# Lecture Notes: A Nanobody Against a Tick MADF Domain Protein

## The starting design and how it sits

The target is a MADF domain-containing protein from Ixodidae, the hard ticks; the sequence used may be one domain of a longer protein. MADF domains are best known for binding DNA.

Target sequence: MEAFLETVRGYPCLYDKSNIDFKDKDLRAIRWHMIGQQFGMTGEQAAGKFKNFRDRWLKVALEKKKAYKSGAPGKEGKAKSEWTYYYILDSFLRKTPYYAEK

The binder is a nanobody, a single antibody domain that usually grips its target through three loops, CDR1 to CDR3.

Starting design: QVQLQESGGGLVQPGGSLRLSCAASGSIISGKNVGWYRQAPGKQREPVAISLSDGYLWYAEPVKGRFTISRDNAQNKVYLQMNSLKPEDTAVYYCWLSDSRLNIKSWGQGTQVTVSS

A model of the two together, with the target as the first chain:
């Protein structure tokens, strides 16, 4: 699953609202089709899978933000039991408007 | 400013062939997404064949095996070879180009393809 997320990272049109191709439904569907073929699924399945990861990443990121503000000085991240894919997603999603606006 | 001009459309019998050409000016096509869309009367414009900037080729299911997209970077042109044409291929065909790094998105004015017995 790391390879899947790293592949999506390479195509900002799939997650970055500031990308001119983000609003291009056909180009995004074609990119999802390409990724789906590479990972043995449909483009719709690939898009849905990434949406689930991004939604979970956002939830975790907001919870960490609350914990930091509530007086746990200087602490982000958790013990080894943290969600495995958080840092991969955070490496490219934190800079997008999703996090900043929410 | 990018300009795209299509040519090669026309009237053809079912089973026939046409080659569409798209000349680009104002930007090079190398390293960009390019392709062909079509719009039949009363229908939405739909992608037909796309050559992505990284070399990935995509074809809509109805045209797979019959249509081939290609580029000539030296002449700054995009082509669509259309074989085994069917009446349902009748549409205005549009050349298209985009590059998200340069914030470029452009359409041609279209060329009519009519497949009729």
């Amino acid at each position: 699953m790391e390879a899947f997320l790293e592949t999506v990272r390479g195509y900002p049109c799939l997650y970055d609202k500031s990308n001119i191709d983000f609003k291009d439904k056909d180009l995004r569907a074609i990119r999802w089709h390409m990724i789906g073929q590479q990972f043995g699924m449909t483009g719709e399945q690939a898009a849905g899978k990434f949406k689930n990861f991004r939604d979970r990443w956002l939830k975790v990121a907001l919870e960490k933000k609350k914990a930091y503000k509530s007086g746990a000085p200087g602490k982000e991240g958790k013990a080894k039991s943290e969600w495995t894919y958080y840092y991969i997603l955070d490496s490219f999603l934190r800079k997008t408007p999703y996090y900043a606006e929410k | 400013q990018v300009q795209l001009q299509e040519s090669g459309g026309g009237l053809v019998q079912p089973g026939g062939s046409l080659r569409l050409s798209c000349a680009a000016s104002g930007s090079i096509i190398s390293g960009k997404n390019v392709g062909w869309y079509r719009q039949a009367p009363g229908k939405q414009r739909e992608p037909v064949a796309i050559s992505l900037s990284d070399g990935y080729l995509w074809y809509a299911e109805p045209v797979k095996g019959r249509f081939t997209i290609s580029r000539d970077n030296a002449q700054n042109k995009v082509y669509l070879q259309m074989n085994s044409l069917k009446p349902e291929d009748t549409a205005v065909y549009y050349c298209w180009l985009s590059d998200s790094r340069l914030n470029i998105k452009s359409w041609g004015q279209g060329t009519q393809v009519t497949v009729s017995s």

Residues are numbered sequentially along each chain, not by an antibody scheme. Every structure, contact and ranking discussed here was computed by a model, and none was measured in a laboratory.

In the starting model, CDR2 did most of the work against a target helix. The binder's Ile50, Leu52, Tyr56 and Trp58 all packed on the target's Ile30. Leu52 also touched Arg31, while Tyr56 reached Met34 and hydrogen-bonded to Gln37. The binder's Asp54 formed a salt bridge with the target's Arg31 and a hydrogen bond with Tyr11. Pro47, from the framework, packed on Asp26. CDR3 added Trp96 against Leu27, and Lys105 in a salt bridge with Asp24. The target surface was therefore mixed: a greasy strip flanked by charges of both signs.

Each trial below changed the parent sequence, meaning the best design so far, and was compared with it.

## Trial 1: Tyr56 to Asp, Asp99 to Asn, Asn103 to Gly

What these three substitutions did together, basically, was reduce predicted binding. The parent sequence stayed as it was. Tyr56, in CDR2, had packed on the target's Ile30 and Met34 and hydrogen-bonded to Gln37; Asp99 and Asn103, in CDR3, only grazed Ile20. For the variant, the model could not settle on a reliable placement, so no new contacts could be read. Swapping a large aromatic ring for a small charged group may have cost packing, but the three changes were not separated.

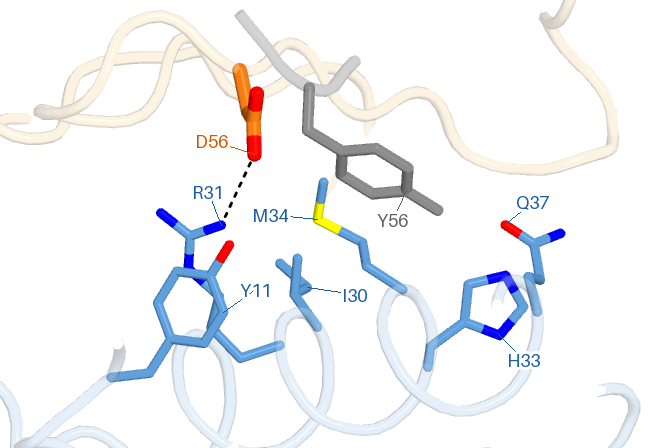
Close-up of Tyr56 to Asp, with the old side chain in gray, the new one in orange and the target's Tyr11, Ile30, Arg31, His33, Met34 and Gln37 in blue. Only one of the repeated predictions is pictured each time, with dashes for its possible hydrogen bonds; the description keeps to bonds found in a majority of the models.

## Trial 2: Lys32 to Ala, Ser100 to Met, Lys105 to His

In the variant carrying these three substitutions, the binder's predicted hold on the target was stronger, and it became the new parent sequence. Position 32, in CDR1, had no steady contact before or after. In CDR3, Ser100 had only brushed the target, whereas Met100 packed on Ile20 and Asp24. Lys105 had paired with Asp24; His105 hydrogen-bonded to both Asp24 and Asp26 and packed on Asp26.

The whole binder also shifted. Leu52 now reached Leu27, and Trp58 gained a hydrogen bond to Gln37, while Asp54 and Tyr56 lost theirs to Tyr11 and Gln37. Longer, greasier Met100 plausibly helped through added packing, but this trial could not divide the credit.

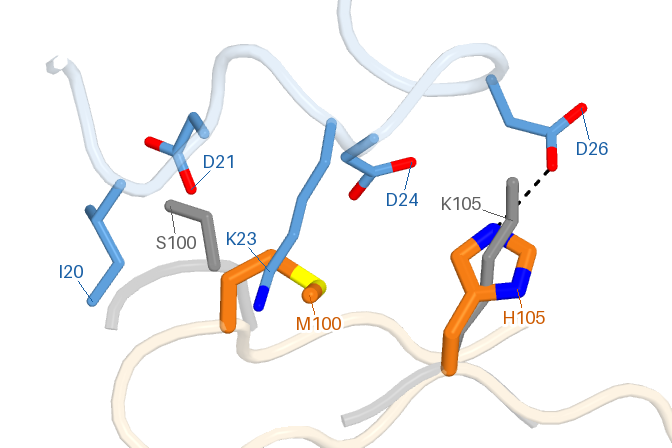
Close-up of Ser100 to Met and Lys105 to His, the old binder laid onto the new pose, with the target's Ile20, Asp21, Lys23, Asp24 and Asp26.

## Trial 3: Asn33 to Tyr, Leu52 to Glu, Ser98 to Thr

This trio of substitutions probably impaired binding, and the predicted loss was large. The parent sequence was kept. In it, CDR1's Asn33 lightly touched the target's Leu27, CDR2's Leu52 packed on Leu27, Ile30 and Arg31, and CDR3's Ser98 hydrogen-bonded to Asp24. None of this could be traced in the variant, which had no dependable pose. Putting a charged glutamate where leucine had met greasy residues is a likely contributor, though the other two changes may share the blame.

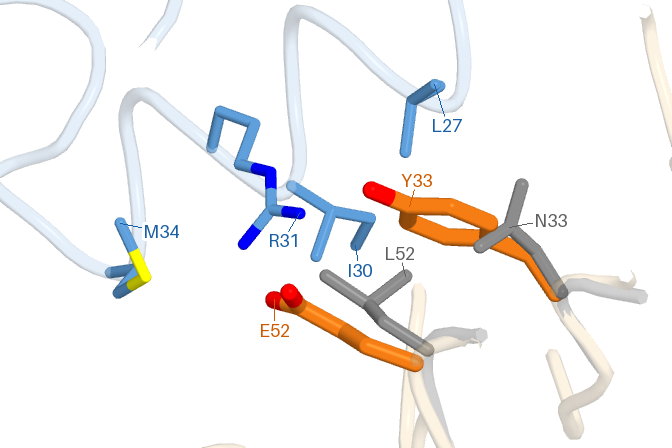
Close-up of Leu52 to Glu and Asn33 to Tyr, the variant laid onto the earlier design's pose, with the target's Leu27, Ile30, Arg31 and Met34.

## Trial 4: Asp54 to Gly

Grafting Asp54 to Gly onto the parent sequence loosened its predicted grip on the target by a wide margin, so the substitution was dropped. Asp54, in CDR2, had held the target's Arg31 in a salt bridge. Glycine has no side chain to offer in return, and the model found no trustworthy placement for the variant. With only one residue changed, the likeliest reason is the loss of the negative charge facing Arg31.

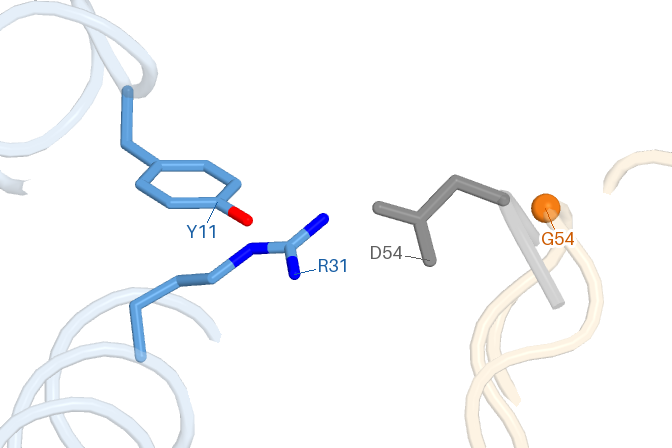
Close-up of Asp54 to Gly, the variant laid onto the earlier design's pose, with the target's Tyr11 and Arg31.

## Trial 5: Ile50 to Thr

What Ile50 to Thr did, basically, was reduce binding sharply, as the model predicted it. The parent sequence was unchanged. Ile50 sits in CDR2 and had packed on the target's Ile30, one greasy side chain against another. Threonine is similarly branched but shorter, and it carries a polar hydroxyl. The variant's interface could not be modelled with confidence, which suggests that this spot depends on a fully greasy side chain.

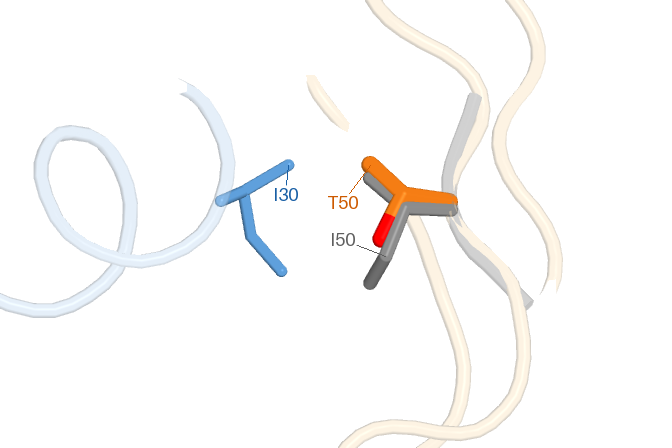
Close-up of Ile50 to Thr, the variant laid onto the earlier design's pose, with the target's Ile30.

## Trial 6: Asn103 to Ile

In the Asn103 to Ile variant, the binder's predicted hold on the target was weaker, and the parent sequence carried on without it. Position 103, in CDR3, had no lasting contact with the target either before or after the substitution. The contacts therefore do not explain the result. A greasy side chain with nothing to pack against seldom helps, but that is only a general caution.

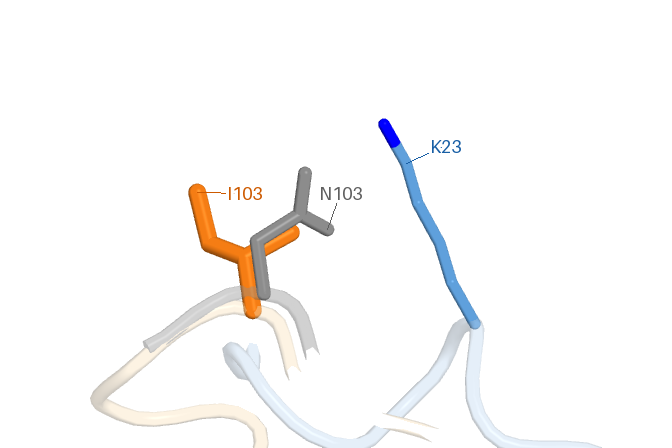
Close-up of Asn103 to Ile, with the target's Lys23.

## Trial 7: Trp58 to Asp

Trp58 to Asp probably impaired binding, with a large predicted drop. It was not carried forward. In the parent sequence, CDR2's Trp58 packed on the target's Ile30, His33, Met34 and Gln37, and hydrogen-bonded to Gln37 as well. Aspartate is small and charged, so it could not replace that broad aromatic surface. No firm pose emerged for the variant, and the lost packing is the natural suspect.

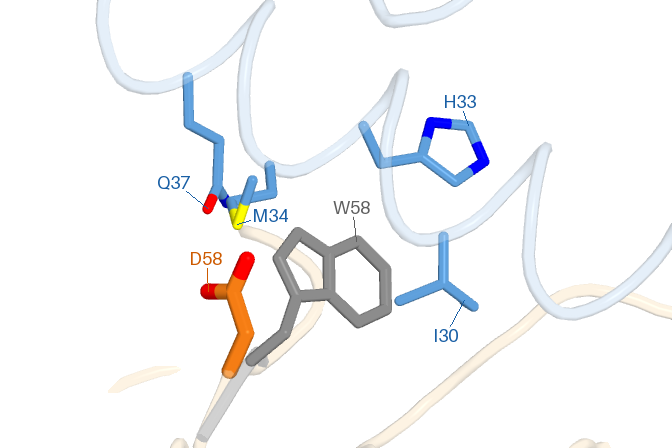
Close-up of Trp58 to Asp, the variant laid onto the earlier design's pose, with the target's Ile30, His33, Met34 and Gln37.

## Trial 8: Trp58 to Tyr

Grafting Trp58 to Tyr onto the parent sequence improved its predicted grip on the target, and the variant became the new parent sequence. Tyr58 still packed on the target's Ile30, His33 and Gln37, but it gave up the contact with Met34 and the hydrogen bond to Gln37. Elsewhere, Leu52 let go of Leu27. A count of contacts would not have forecast the gain. Perhaps the smaller ring fitted more comfortably while keeping the aromatic character of the position.

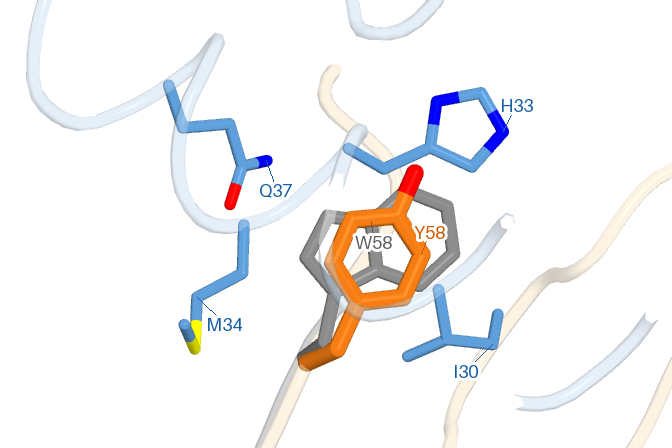
Close-up of Trp58 to Tyr, with the target's Ile30, His33, Met34 and Gln37.

## Trial 9: Tyr59 to Leu

What Tyr59 to Leu did, basically, was leave predicted binding about as it was, so the parent sequence kept its tyrosine. Tyr59, at the end of CDR2, had met the target's Gln37 through a hydrogen bond from its backbone, not its side chain. Leu59 merely grazed Gln37, and Tyr58 lost its packing there too. In exchange, Leu52 regained Leu27 and Tyr56 regained Ile30. These gains and losses may have roughly cancelled.

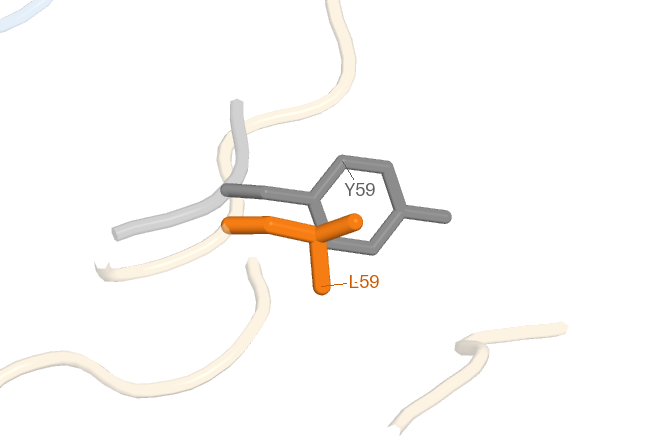
Close-up of Tyr59 to Leu, where no target residue is close enough to be drawn.

## Trial 10: Asp54 to Tyr

In the Asp54 to Tyr variant, the binder's predicted hold on the target was far weaker, and the parent sequence stood. The question was whether a large aromatic group could take over from the aspartate that paired with the target's Arg31. The model offered no convincing pose for it. Like the glycine tried earlier, tyrosine lacks the negative charge, which fits the idea that the salt bridge matters here.

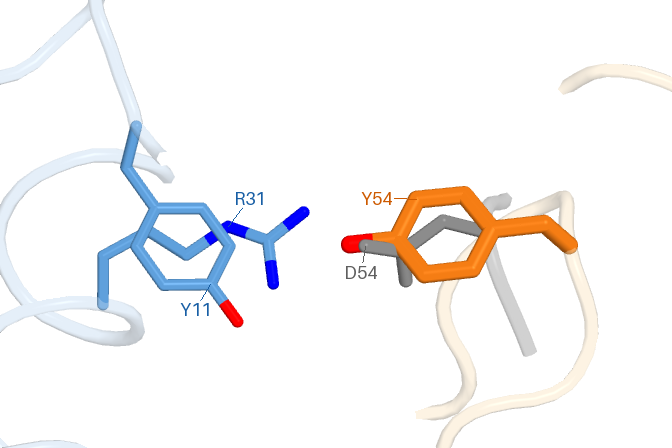
Close-up of Asp54 to Tyr, the variant laid onto the earlier design's pose, with the target's Tyr11 and Arg31.

## Trial 11: Asn33 to Lys

Asn33 to Lys probably impaired binding, according to the prediction, and it was set aside. This is a useful warning, because the local chemistry looked attractive. Asn33 had only skimmed the target's Leu27, whereas Lys33 packed on it and formed a salt bridge with Asp24. But the binder shifted: Pro47 lost Ile30, and both Tyr58 and Tyr59 lost Gln37, even as Leu52, Tyr56 and Arg101 gained contacts. The new salt bridge may not have repaid that rearrangement.

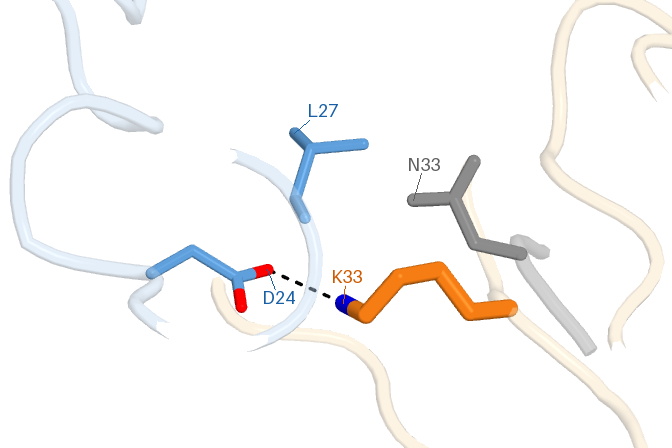
Close-up of Asn33 to Lys, with the target's Asp24 and Leu27.

## Trial 12: Met100 to Tyr

Grafting Met100 to Tyr onto the parent sequence greatly loosened its predicted grip on the target, and methionine stayed. Met100, in CDR3, packed on the target's Lys23 and Asp24. The variant gave no pose firm enough to show what tyrosine did instead. Methionine is slim and flexible while tyrosine is bulky and rigid, so poor fit is a reasonable guess.

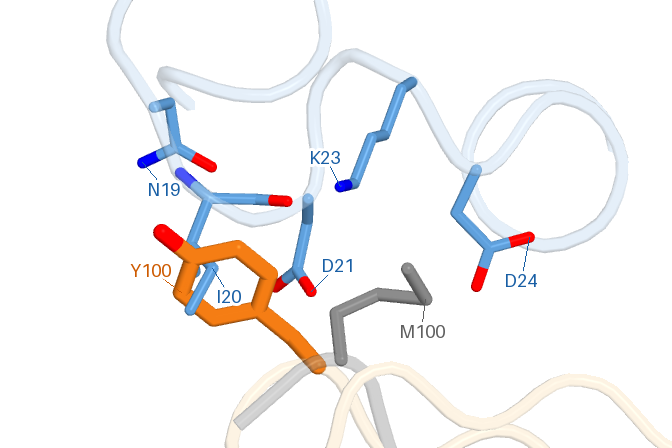
Close-up of Met100 to Tyr, the variant laid onto the earlier design's pose, with the target's Asn19, Ile20, Asp21, Lys23 and Asp24.

## Trial 13: His105 to Lys

What His105 to Lys did, basically, was reduce predicted binding, so histidine was retained. The substitution restored the starting design's residue in the newer background. His105 had hydrogen-bonded to the target's Asp24 and Asp26 and packed on Asp26. Lys105 formed salt bridges with both aspartates, which looks at least as good on paper, though Trp96 lost Leu27. The local contacts do not account for the drop. Still, the trial isolated position 105 and favored histidine there.

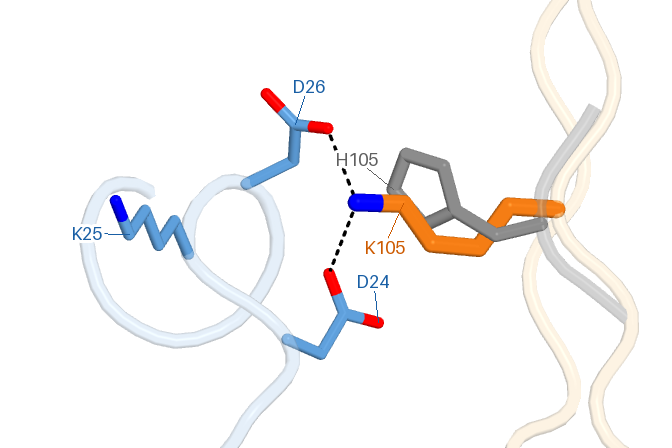
Close-up of His105 to Lys, with the target's Asp24, Lys25 and Asp26.

## Trial 14: Asn33 to Thr, Tyr56 to Phe, Ser98 to Arg

In the variant combining these three substitutions, the binder's predicted hold on the target was far weaker. The parent sequence remained in place. There, Asn33 skimmed the target's Leu27, Tyr56 packed on Met34, and Ser98 hydrogen-bonded to Asp24. The model lost any clear view of the interface once all three had changed. Bulky Arg98 may have crowded the site of a small serine, but no single change can be blamed.

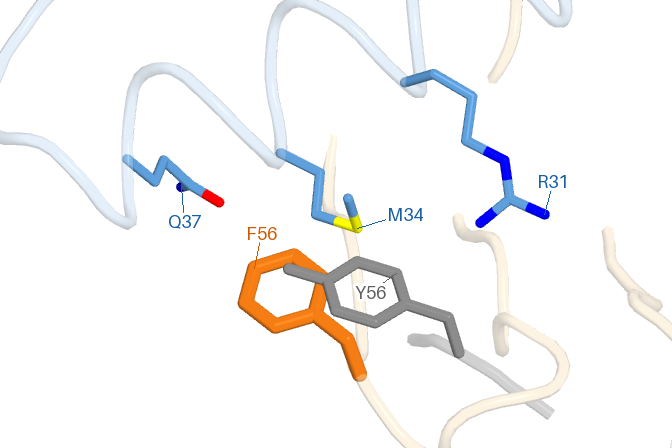
Close-up of Tyr56 to Phe, with the target's Arg31, Met34 and Gln37.

## Trial 15: Tyr56 to Trp, Tyr59 to Glu, Arg101 to Ser

Together, these three substitutions probably impaired binding, and the parent sequence was kept. Yet the predicted contacts hardly moved. Trp56 packed on the target's Met34 as Tyr56 had, Glu59 kept the backbone hydrogen bond to Gln37, and position 101 still only skimmed Ile20. Leu52 even gained Leu27. Nothing in these contacts explains the loss, and the changes were not tested apart.

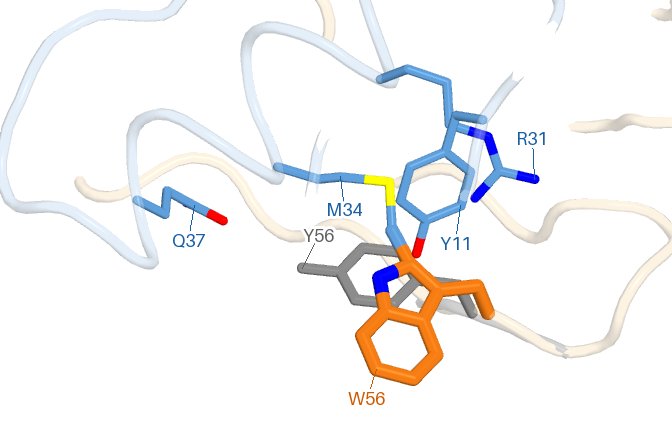
Close-up of Tyr56 to Trp, with the target's Tyr11, Arg31, Met34 and Gln37.

## Trial 16: Tyr56 to Ser

Grafting Tyr56 to Ser onto the parent sequence improved its predicted grip on the target, and the variant was adopted. Tyr56 had packed on the target's Met34; the much smaller Ser56 hydrogen-bonded to Arg31 instead. Leu52 gained Leu27, and Trp96 moved from Leu27 to Ile30, while Pro47 lost Ile30. A small polar residue may suit the neighborhood of Arg31 better than a bulky ring.

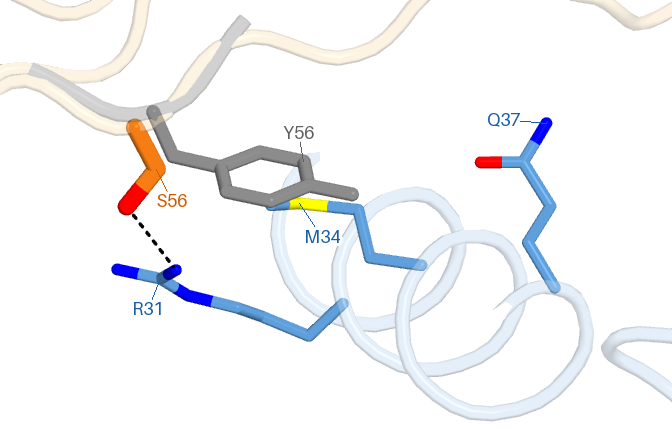
Close-up of Tyr56 to Ser, with the target's Arg31, Met34 and Gln37.

## The final design

The last variant was the best overall, and it was predicted to bind far better than the starting design. It carries five substitutions: Lys32 to Ala, Tyr56 to Ser, Trp58 to Tyr, Ser100 to Met and Lys105 to His. The model had moderate confidence in its interface.

Final design: QVQLQESGGGLVQPGGSLRLSCAASGSIISGANVGWYRQAPGKQREPVAISLSDGSLYYAEPVKGRFTISRDNAQNKVYLQMNSLKPEDTAVYYCWLSDMRLNIHSWGQGTQVTVSS

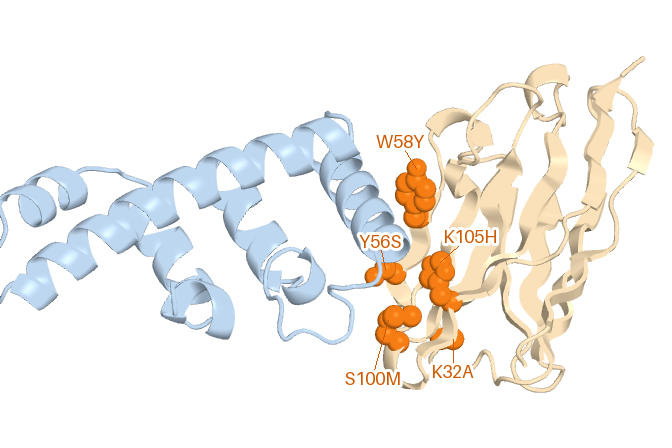
The whole final complex, target in pale blue and binder in pale orange, with the side chains that differ from the start as orange spheres.

## What this target wants from a binder

The predictions favor a CDR2 that lays greasy side chains along the target helix. Ile50 packed on Ile30, and even threonine was too great a departure. Leu52 spanned Leu27, Ile30, Arg31 and Met34 in the final model; glutamate there accompanied a large loss, though in company. Position 58 favored an aromatic residue, with tyrosine ahead of tryptophan and aspartate far behind.

Charge mattered most clearly at position 54, where aspartate faced the target's Arg31 and neither glycine nor tyrosine could stand in. Nearby, position 56 favored serine over tyrosine. Aspartate, phenylalanine and tryptophan also appeared there in losing variants, but always alongside other changes.

In CDR3, the target's Asp24 and Asp26 favored a partner that can hydrogen-bond, and His105 outranked lysine despite lysine's full charge. Met100 outranked tyrosine; its advantage over the original serine was never tested alone. Ser98 is best left in place, since it hydrogen-bonded to Asp24 and both variants that changed it did poorly, with other substitutions present.

The predictions also advise against chasing single contacts. Lys33 won a salt bridge and still ranked lower, and a greasy residue at position 103 brought no contact and a weaker result. Position 59 tolerated leucine, so it offers some freedom.